The starting design is a 94-residue helical minibinder directed at an Immunity protein 35 domain-containing protein from Acaryochloridaceae.

Target sequence: MATDTLAELVGFPGGWLVGVSLDLEWGYQCWVITPERQVHTDGEFYENNVIALSAGRFLVEHSLEVE

Starting design: SVLEEMAERLKKKAGEKDMKSMEKYAKKLAKTLEKMMKEKGMSEKEVMELLEEFEEAPPKEIFFALNRLHVRAVRKYLPPEERVEADEEFYSPD

A model of the two together, with the target as the first chain:
């Protein structure tokens, strides 16, 4: 299925990762992966992989580093 | 204005270190919401309801709330051809 395709995987400080997947019906989705291997998404689809990655980067840099 | 409402709500939630970043993204979102009110028929009541959801977010989740509010507004009120530009503007590091 196209929903299983990982388009990008980018690493961030502290062991965080952002994944971008492509769903041919709905578009690009971002995934935030914590150092503990928990996977989160905002549940939204984006128009291209660059925007999806930017959304994931935004979440890592501003929201998910606070513990 | 929308910017003034967002500024007041930010005062309740921001730590001093995050205030500059919060103001940047809040300005971008307020610009988008004002455009939607002016051009897309979004009412002031609808804007205030979205800001209420933002206000309910815990301080440590404020950027998640900003992102969600942006995405929800863009998807609801902008046609597909306008969404890419709005997203690019919001997520720009500038």
């Amino acid at each position: 299925m196209a929903t299983d395709t990982l388009a990008e995987l980018v690493g961030f400080p502290g062991g965080w990762l952002v994944g971008v997947s492509l769903d041919l019906e709905w578009g690009y989705q971002c995934w935030v992966i914590t150092p503990e291997r928990q996977v989160h998404t905002d549940g939204e689809f984006y128009e291209n992989n660059v925007i999806a990655l930017s959304a994931g980067r935004f979440l890592v840099e501003h929201s998910l580093e606070v513990e | 204005s929308v910017l003034e409402e967002m500024a007041e709500r930010l005062k309740k939630k921001a730590g001093e270190k995050d205030m500059k970043s919060m103001e940047k993204y809040a300005k971008k979102l307020a610009k988008t919401l004002e455009k939607m009110m002016k051009e897309k028929g979004m009412s002031e009541k609808e804007v205030m309801e979205l800001l209420e959801e933002f206000e309910e977010a815990p301080p440590k989740e404020i950027f998640f709330a900003l992102n969600r509010l942006h995405v929800r507004a863009v998807r609801k009120y902008l046609p597909p051809e306008e969404r890419v530009e709005a997203d690019e503007e919001f997520y720009s590091p500038d």

All structures are predictions, and each binding outcome is computed from the modelled interface rather than measured.

The binder lies across a helical face of the target and an adjoining acidic loop. Binder Tyr25 (helix 2), Phe63 (helix 4), and Phe90 and Tyr91 (helix 5) gather around target Phe58, while binder Phe64 rests on target Leu59. Along the loop, binder Asn67 hydrogen-bonds to target Asp42, and binder Arg75 to the backbone of target Phe45. All mutations below are in the binder.

## Variant 1

The F63N+V71Y+R75A variant is predicted to bind much less strongly than the starting design. In the original helix 4, Phe63 lies against target Phe58, His62 and Ser63, Val71 meets target Glu44 and Tyr46, and Arg75 bonds to the target backbone. The variant cannot be placed reliably. Loss of the ring, crowding by tyrosine or loss of the hydrogen bond could each contribute.

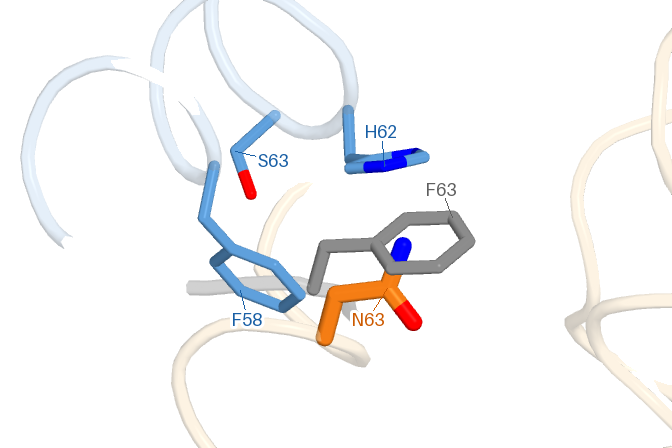
F63N overlaid on the earlier pose, with the old side chain in gray, the new one in orange and target Phe58, His62 and Ser63 in blue. Here and below, any dashes link polar atoms that lie close in one sampled model; only those that persist from model to model count as bonds in the text.

## Variant 2

After Y25L+F63Y+R75M, predicted binding is greatly reduced, and the binding geometry is uncertain. Leucine removes the binder Tyr25 ring from target Phe58 and His62, and tyrosine at 63 brings a hydroxyl to the same patch. Methionine cannot reproduce the arginine's hydrogen bond to target Phe45. These effects cannot be separated here.

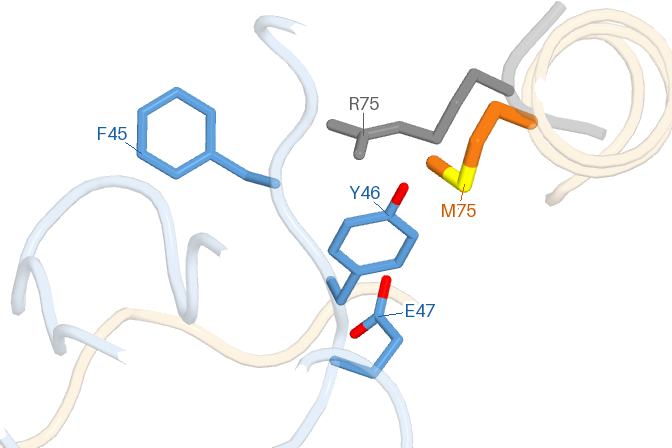
R75M overlaid on the earlier pose, beside target Phe45, Tyr46 and Glu47.

## Variant 3

The Y91N variant's modelled engagement with the target fades sharply. Binder Tyr91 covers target Ser54, Ala55 and Phe58, and replacing it is enough to leave no dependable arrangement of the complex. A short, polar asparagine presumably cannot cover this largely nonpolar surface as a ring does.

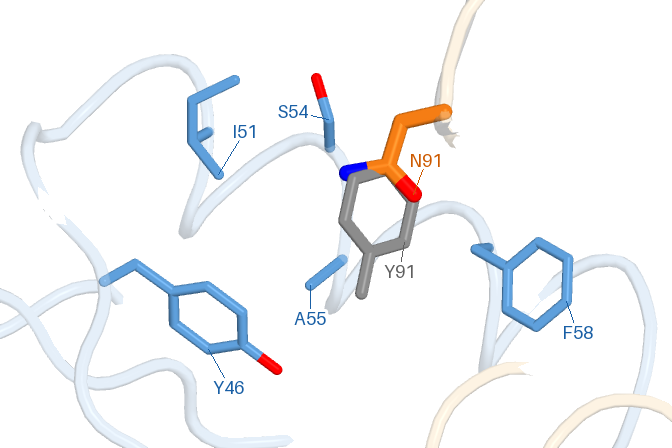
Y91N superimposed on the earlier pose, with target Tyr46, Ile51, Ser54, Ala55 and Phe58.

## Variant 4

The S21D+R75W+V84H variant is expected to bind far less strongly. Beforehand, binder Ser21 in helix 2 grazes target His62, Arg75 bonds to target Phe45, and Val84 in helix 5 touches target Glu47. The new contacts are unresolved. Plausible costs include added negative charge near an acidic target and a bulky indole in place of a flexible hydrogen-bond donor.

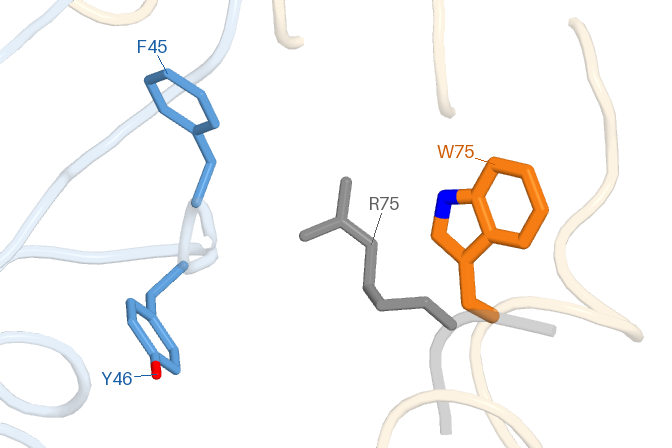
R75W overlaid on the earlier pose, near target Phe45 and Tyr46.

## Variant 5

Computed binding after K60E+L69A is greatly reduced, with no reliable placement. The old contacts explain little: binder Lys60, in a loop, only brushes target Ser63, and Leu69 in helix 4 has no persistent target partner. The charge reversal may repel the acidic target, or alanine may loosen the binder's own packing.

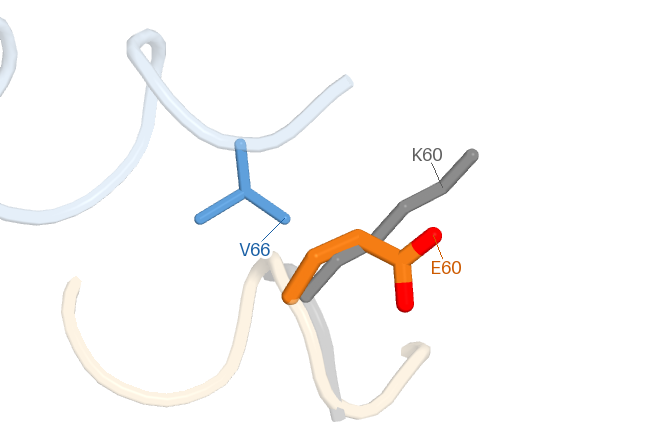
K60E overlaid on the earlier pose, with target Val66.

## Variant 6

The F63Y+N67Q variant's predicted engagement remains about steady. Binder Tyr63 retains target Phe58 and His62, though not Ser63, and binder Gln67 preserves both the hydrogen bond to target Asp42 and the packing against Phe58 and Leu59. Binder Tyr91 gains a hydrogen bond to target Tyr46. Conserving the ring and the amide seems to maintain the interface without improving it, and the starting design remains the best design so far.

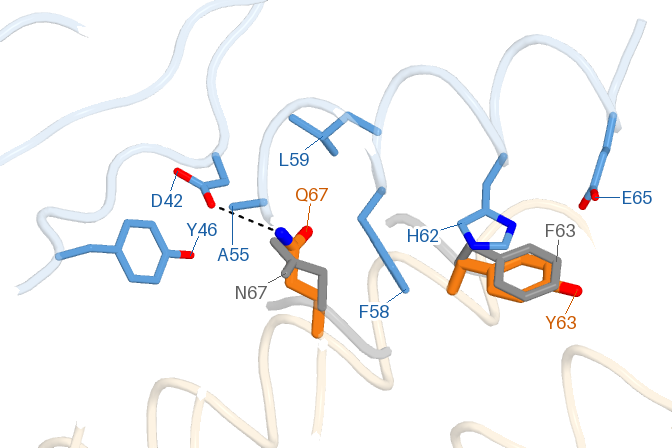
N67Q and F63Y among target residues including Asp42, Phe58, Leu59 and His62.

## Variant 7

The N67F+E88H variant is modelled as binding much less strongly, and its position is uncertain. Binder Glu88, in helix 5, makes only marginal contact with target Ile51, whereas Asn67 bonds to target Asp42. Phenylalanine cannot donate that hydrogen bond and needs more room, making it the likelier cause, although it is not tested alone.

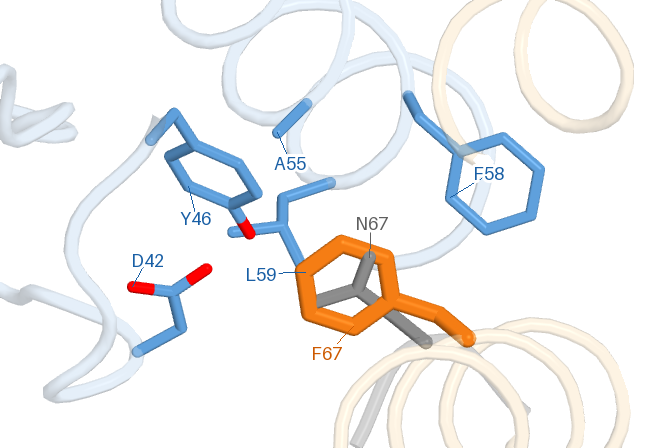
N67F with target Asp42, Tyr46, Ala55, Phe58 and Leu59.

## Variant 8

Following Y25F+R83K, predicted binding drops steeply. Binder Tyr25 originally rests on target Phe58 and His62, and Arg83 in helix 5 just reaches target Glu47. Both mutations are conservative, keeping a ring and a positive charge, yet no trustworthy complex results. The contacts do not account for so large a loss.

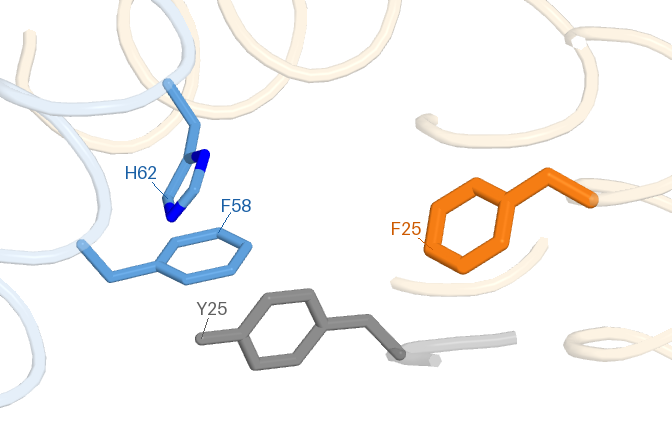
Y25F superimposed on the earlier pose, beside target Phe58 and His62.

## Variant 9

The D18A variant's engagement is predicted to intensify. Binder Asp18, in helix 2, has no lasting target contact, but Ala18 sits against target Glu65. Removing a carboxylate probably relieves repulsion from that glutamate, which now also touches binder Lys17 and hydrogen-bonds to binder Ser21.

Binder Phe63 exchanges target Ser63 for Val66, binder Phe64 loses its backbone hydrogen bond to target Ser63, and binder Phe90 leaves target Phe58. D18A is carried forward in the best design so far.

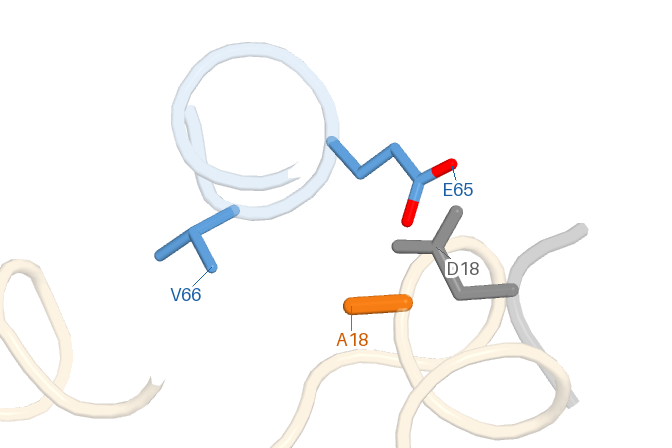
D18A beside target Glu65 and Val66.

## Variant 10

The S21K+R68Q+R72K variant is expected to bind much less strongly than the D18A design. In that design, binder Ser21 bonds to target Glu65, while on helix 4 Arg68 lies against target Asp42 and Glu44 and Arg72 forms a salt bridge with the same Glu44. The variant has no reliable placement, perhaps because several partners of these acidic residues change shape or charge at once.

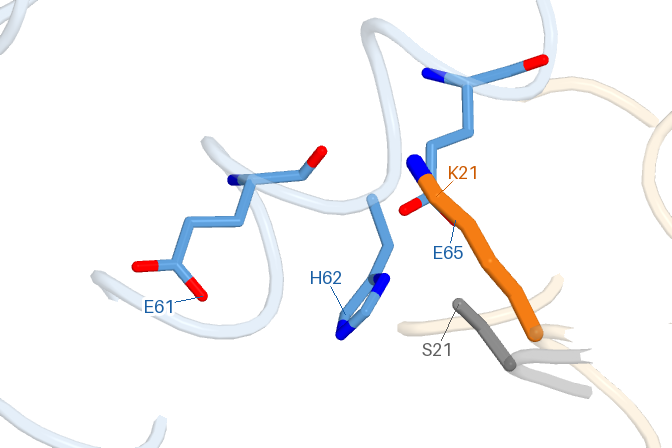
S21K overlaid on the earlier pose, near target Glu61, His62 and Glu65.

## Variant 11

With F63N+R83D, computed binding is greatly reduced and the new contacts cannot be assigned. Asparagine removes the binder ring that spans target Phe58, His62 and Val66. Binder Arg83 forms a salt bridge with target Glu47 in the best design so far, and aspartate would turn that attraction into repulsion. Either change could be responsible.

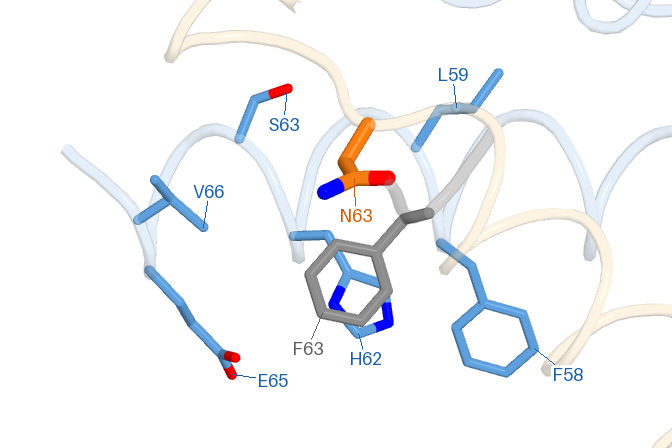
F63N among target residues including Phe58, Leu59, His62 and Val66.

## Variant 12

The P59K+E61K variant's modelled engagement intensifies greatly. Both mutations lie in the loop before helix 4. Binder Lys59, like the proline, only skims target Val66, but Lys61 hydrogen-bonds to target His40 where the glutamate had no regular partner. Binder Ile62 also gains contact with target Val66.

A more positive loop plausibly suits the acidic target, although neither mutation can be credited alone. Both join D18A in the best design so far.

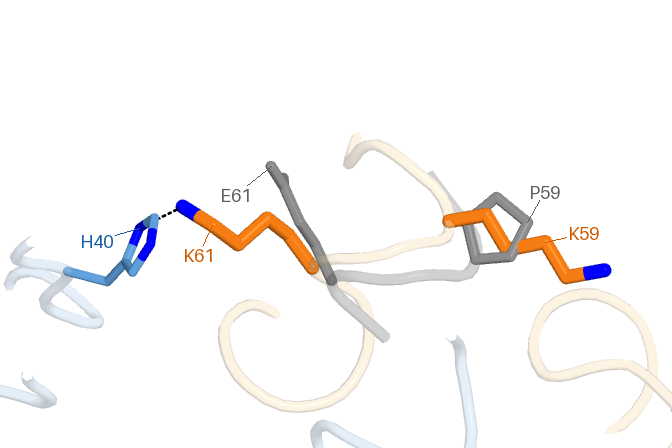
P59K and E61K with target His40.

## Variant 13

The R68Y+Y91M variant is predicted to bind far less strongly than the D18A+P59K+E61K design, with no well-defined complex. Tyrosine at binder position 68 removes a positive charge beside target Asp42 and Glu44. Methionine at 91 is hydrophobic but offers no flat ring to target Ser54, Ala55 and Phe58. Both losses may matter.

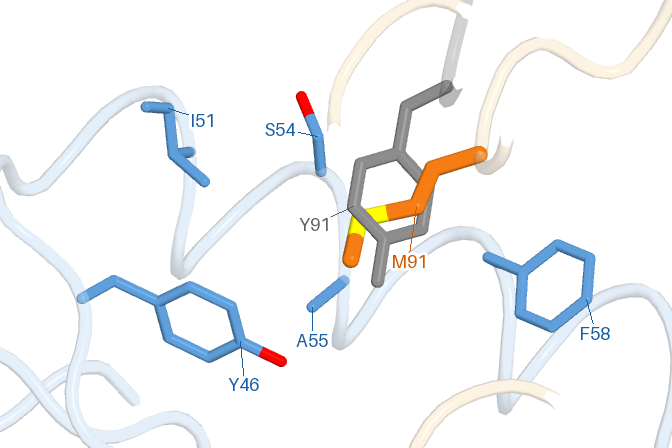
Y91M with target Tyr46, Ile51, Ser54, Ala55 and Phe58.

## Variant 14

Predicted binding after A7L+R83A+Y91E is reduced. Binder position 7, in helix 1, has no consistent target contact with either side chain, and Ala83 gives up the salt bridge to target Glu47. Binder Glu91 hydrogen-bonds to target Ser54 and still touches Phe58, but no longer covers Ala55.

Helix 4 contacts also shift: target Glu44 takes its salt bridge from binder Arg68 instead of Arg72, and binder Asn67 and Arg68 gain hydrogen bonds to target Tyr46 and the Asp42 backbone, respectively. Some packing against target Asp42 and Val66 disappears. The new polar contacts apparently do not offset the losses.

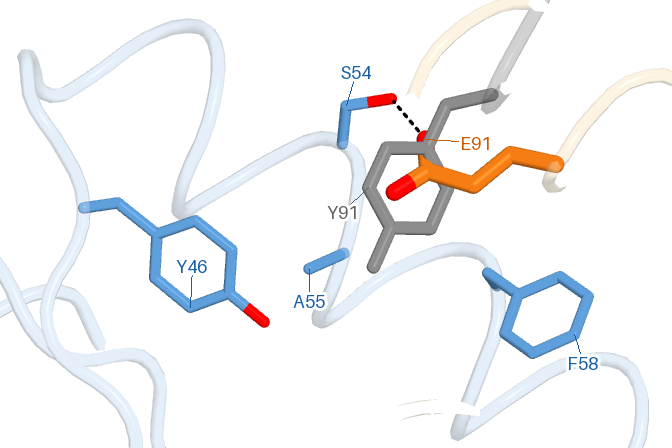
Y91E with target Tyr46, Ser54, Ala55 and Phe58.

## Variant 15

The R72N+P80D variant's computed engagement fades sharply, leaving its placement unclear. A short, neutral asparagine cannot maintain the salt bridge from binder Arg72 to target Glu44. Binder Pro80, in helix 5, lightly contacts target Glu47, so aspartate there may add repulsion. Both changes would plausibly worsen the charge match with this loop.

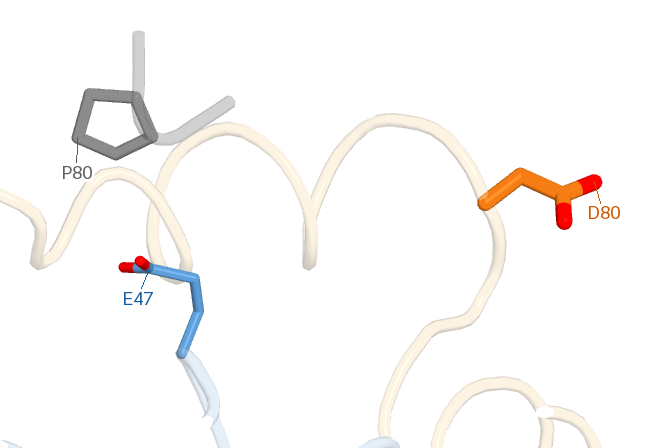
P80D superimposed on the earlier pose, near target Glu47.

## Variant 16

The S21E+N67F+Y91E variant is expected to bind much less strongly, and no dependable geometry emerges. Glutamate at binder position 21 confronts target Glu65 with a like charge, Phe67 cannot hydrogen-bond to target Asp42, and Glu91 removes a ring from target Phe58. The smaller loss in variant 14, which shares Y91E, suggests that one or both of the other mutations add to the damage.

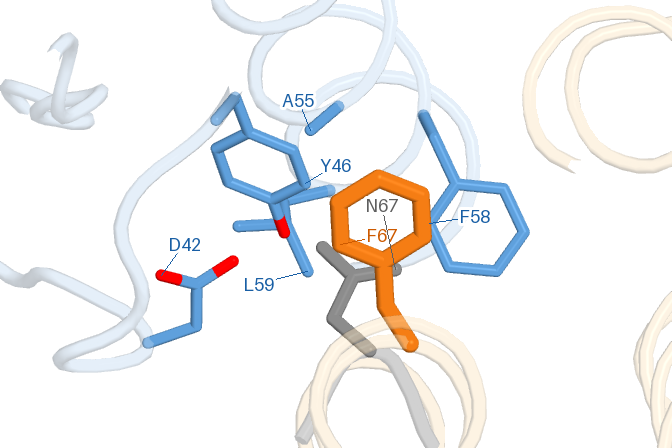
N67F overlaid on the earlier pose, with target Asp42, Tyr46, Ala55, Phe58 and Leu59.

## Variant 17

After L10M+V71A+E85K, predicted binding is improved. Binder Ala71 keeps the valine's contacts with target Glu44 and Tyr46, while positions 10 (helix 1) and 85 (helix 5) have no sustained target contact before or after. Binder Leu66 now meets target Phe58, and binder Asn67 touches target Leu59 and hydrogen-bonds to the backbone of target Ala55. Binder Ile62 parts from target Val66.

The smaller alanine may let helix 4 settle closer, and Lys85 may improve the overall charge match, but the contributions are not isolated. All three mutations are retained.

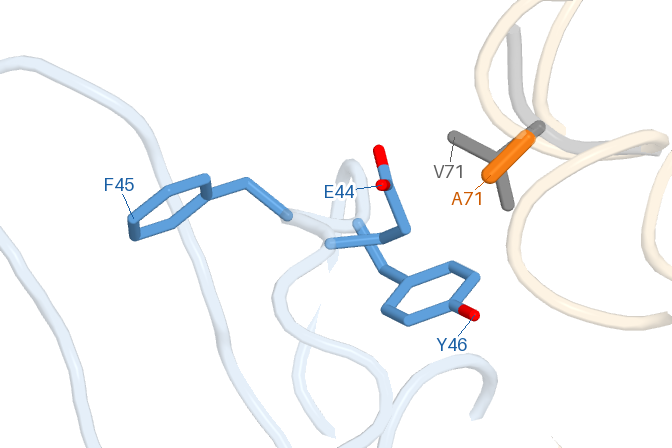
V71A beside target Glu44, Phe45 and Tyr46.

## Overall best design and target preferences

The best design overall carries L10M+D18A+P59K+E61K+V71A+E85K. Its interface is modelled with confidence, and it is predicted to bind much more strongly than the starting design.

Final sequence: SVLEEMAERMKKKAGEKAMKSMEKYAKKLAKTLEKMMKEKGMSEKEVMELLEEFEEAPKKKIFFALNRLHARAVRKYLPPEERVKADEEFYSPD

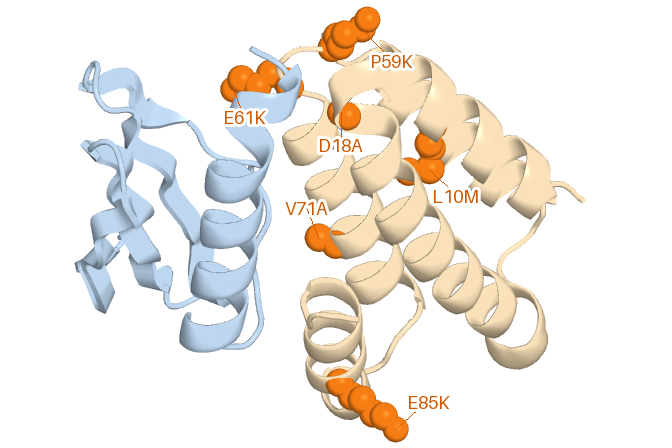
The whole final complex, with the target in pale blue, the binder in pale orange and side chains that differ from the start as orange spheres.

The predictions favor aromatic cover around target Phe58, supplied by binder Tyr25, Phe63 and Tyr91 and supported by Leu66, with binder Phe64 on neighboring target Leu59. The evidence is most direct for Tyr91. Position 63 tolerates tyrosine and position 67 glutamine when the two are changed together, consistent with a need for a ring at the first and an amide facing target Asp42 at the second.

Around this center, the predictions favor positive charges and hydrogen-bond donors. Binder Arg68 and Arg72 face target Glu44, binder Arg83 pairs with target Glu47, binder Lys61 bonds to target His40, and binder Arg75 reaches the backbone of target Trp26 and Phe45. Small, neutral side chains at binder positions 18 and 21 suit target Glu65, and alanine suffices at 71.

The predictions disfavor removing the central rings, placing phenylalanine at 67, replacing the interface arginines and adding carboxylates near the target's acidic residues. Most of these cautions rest on combined mutations, so they are firmer as a pattern than for any single position.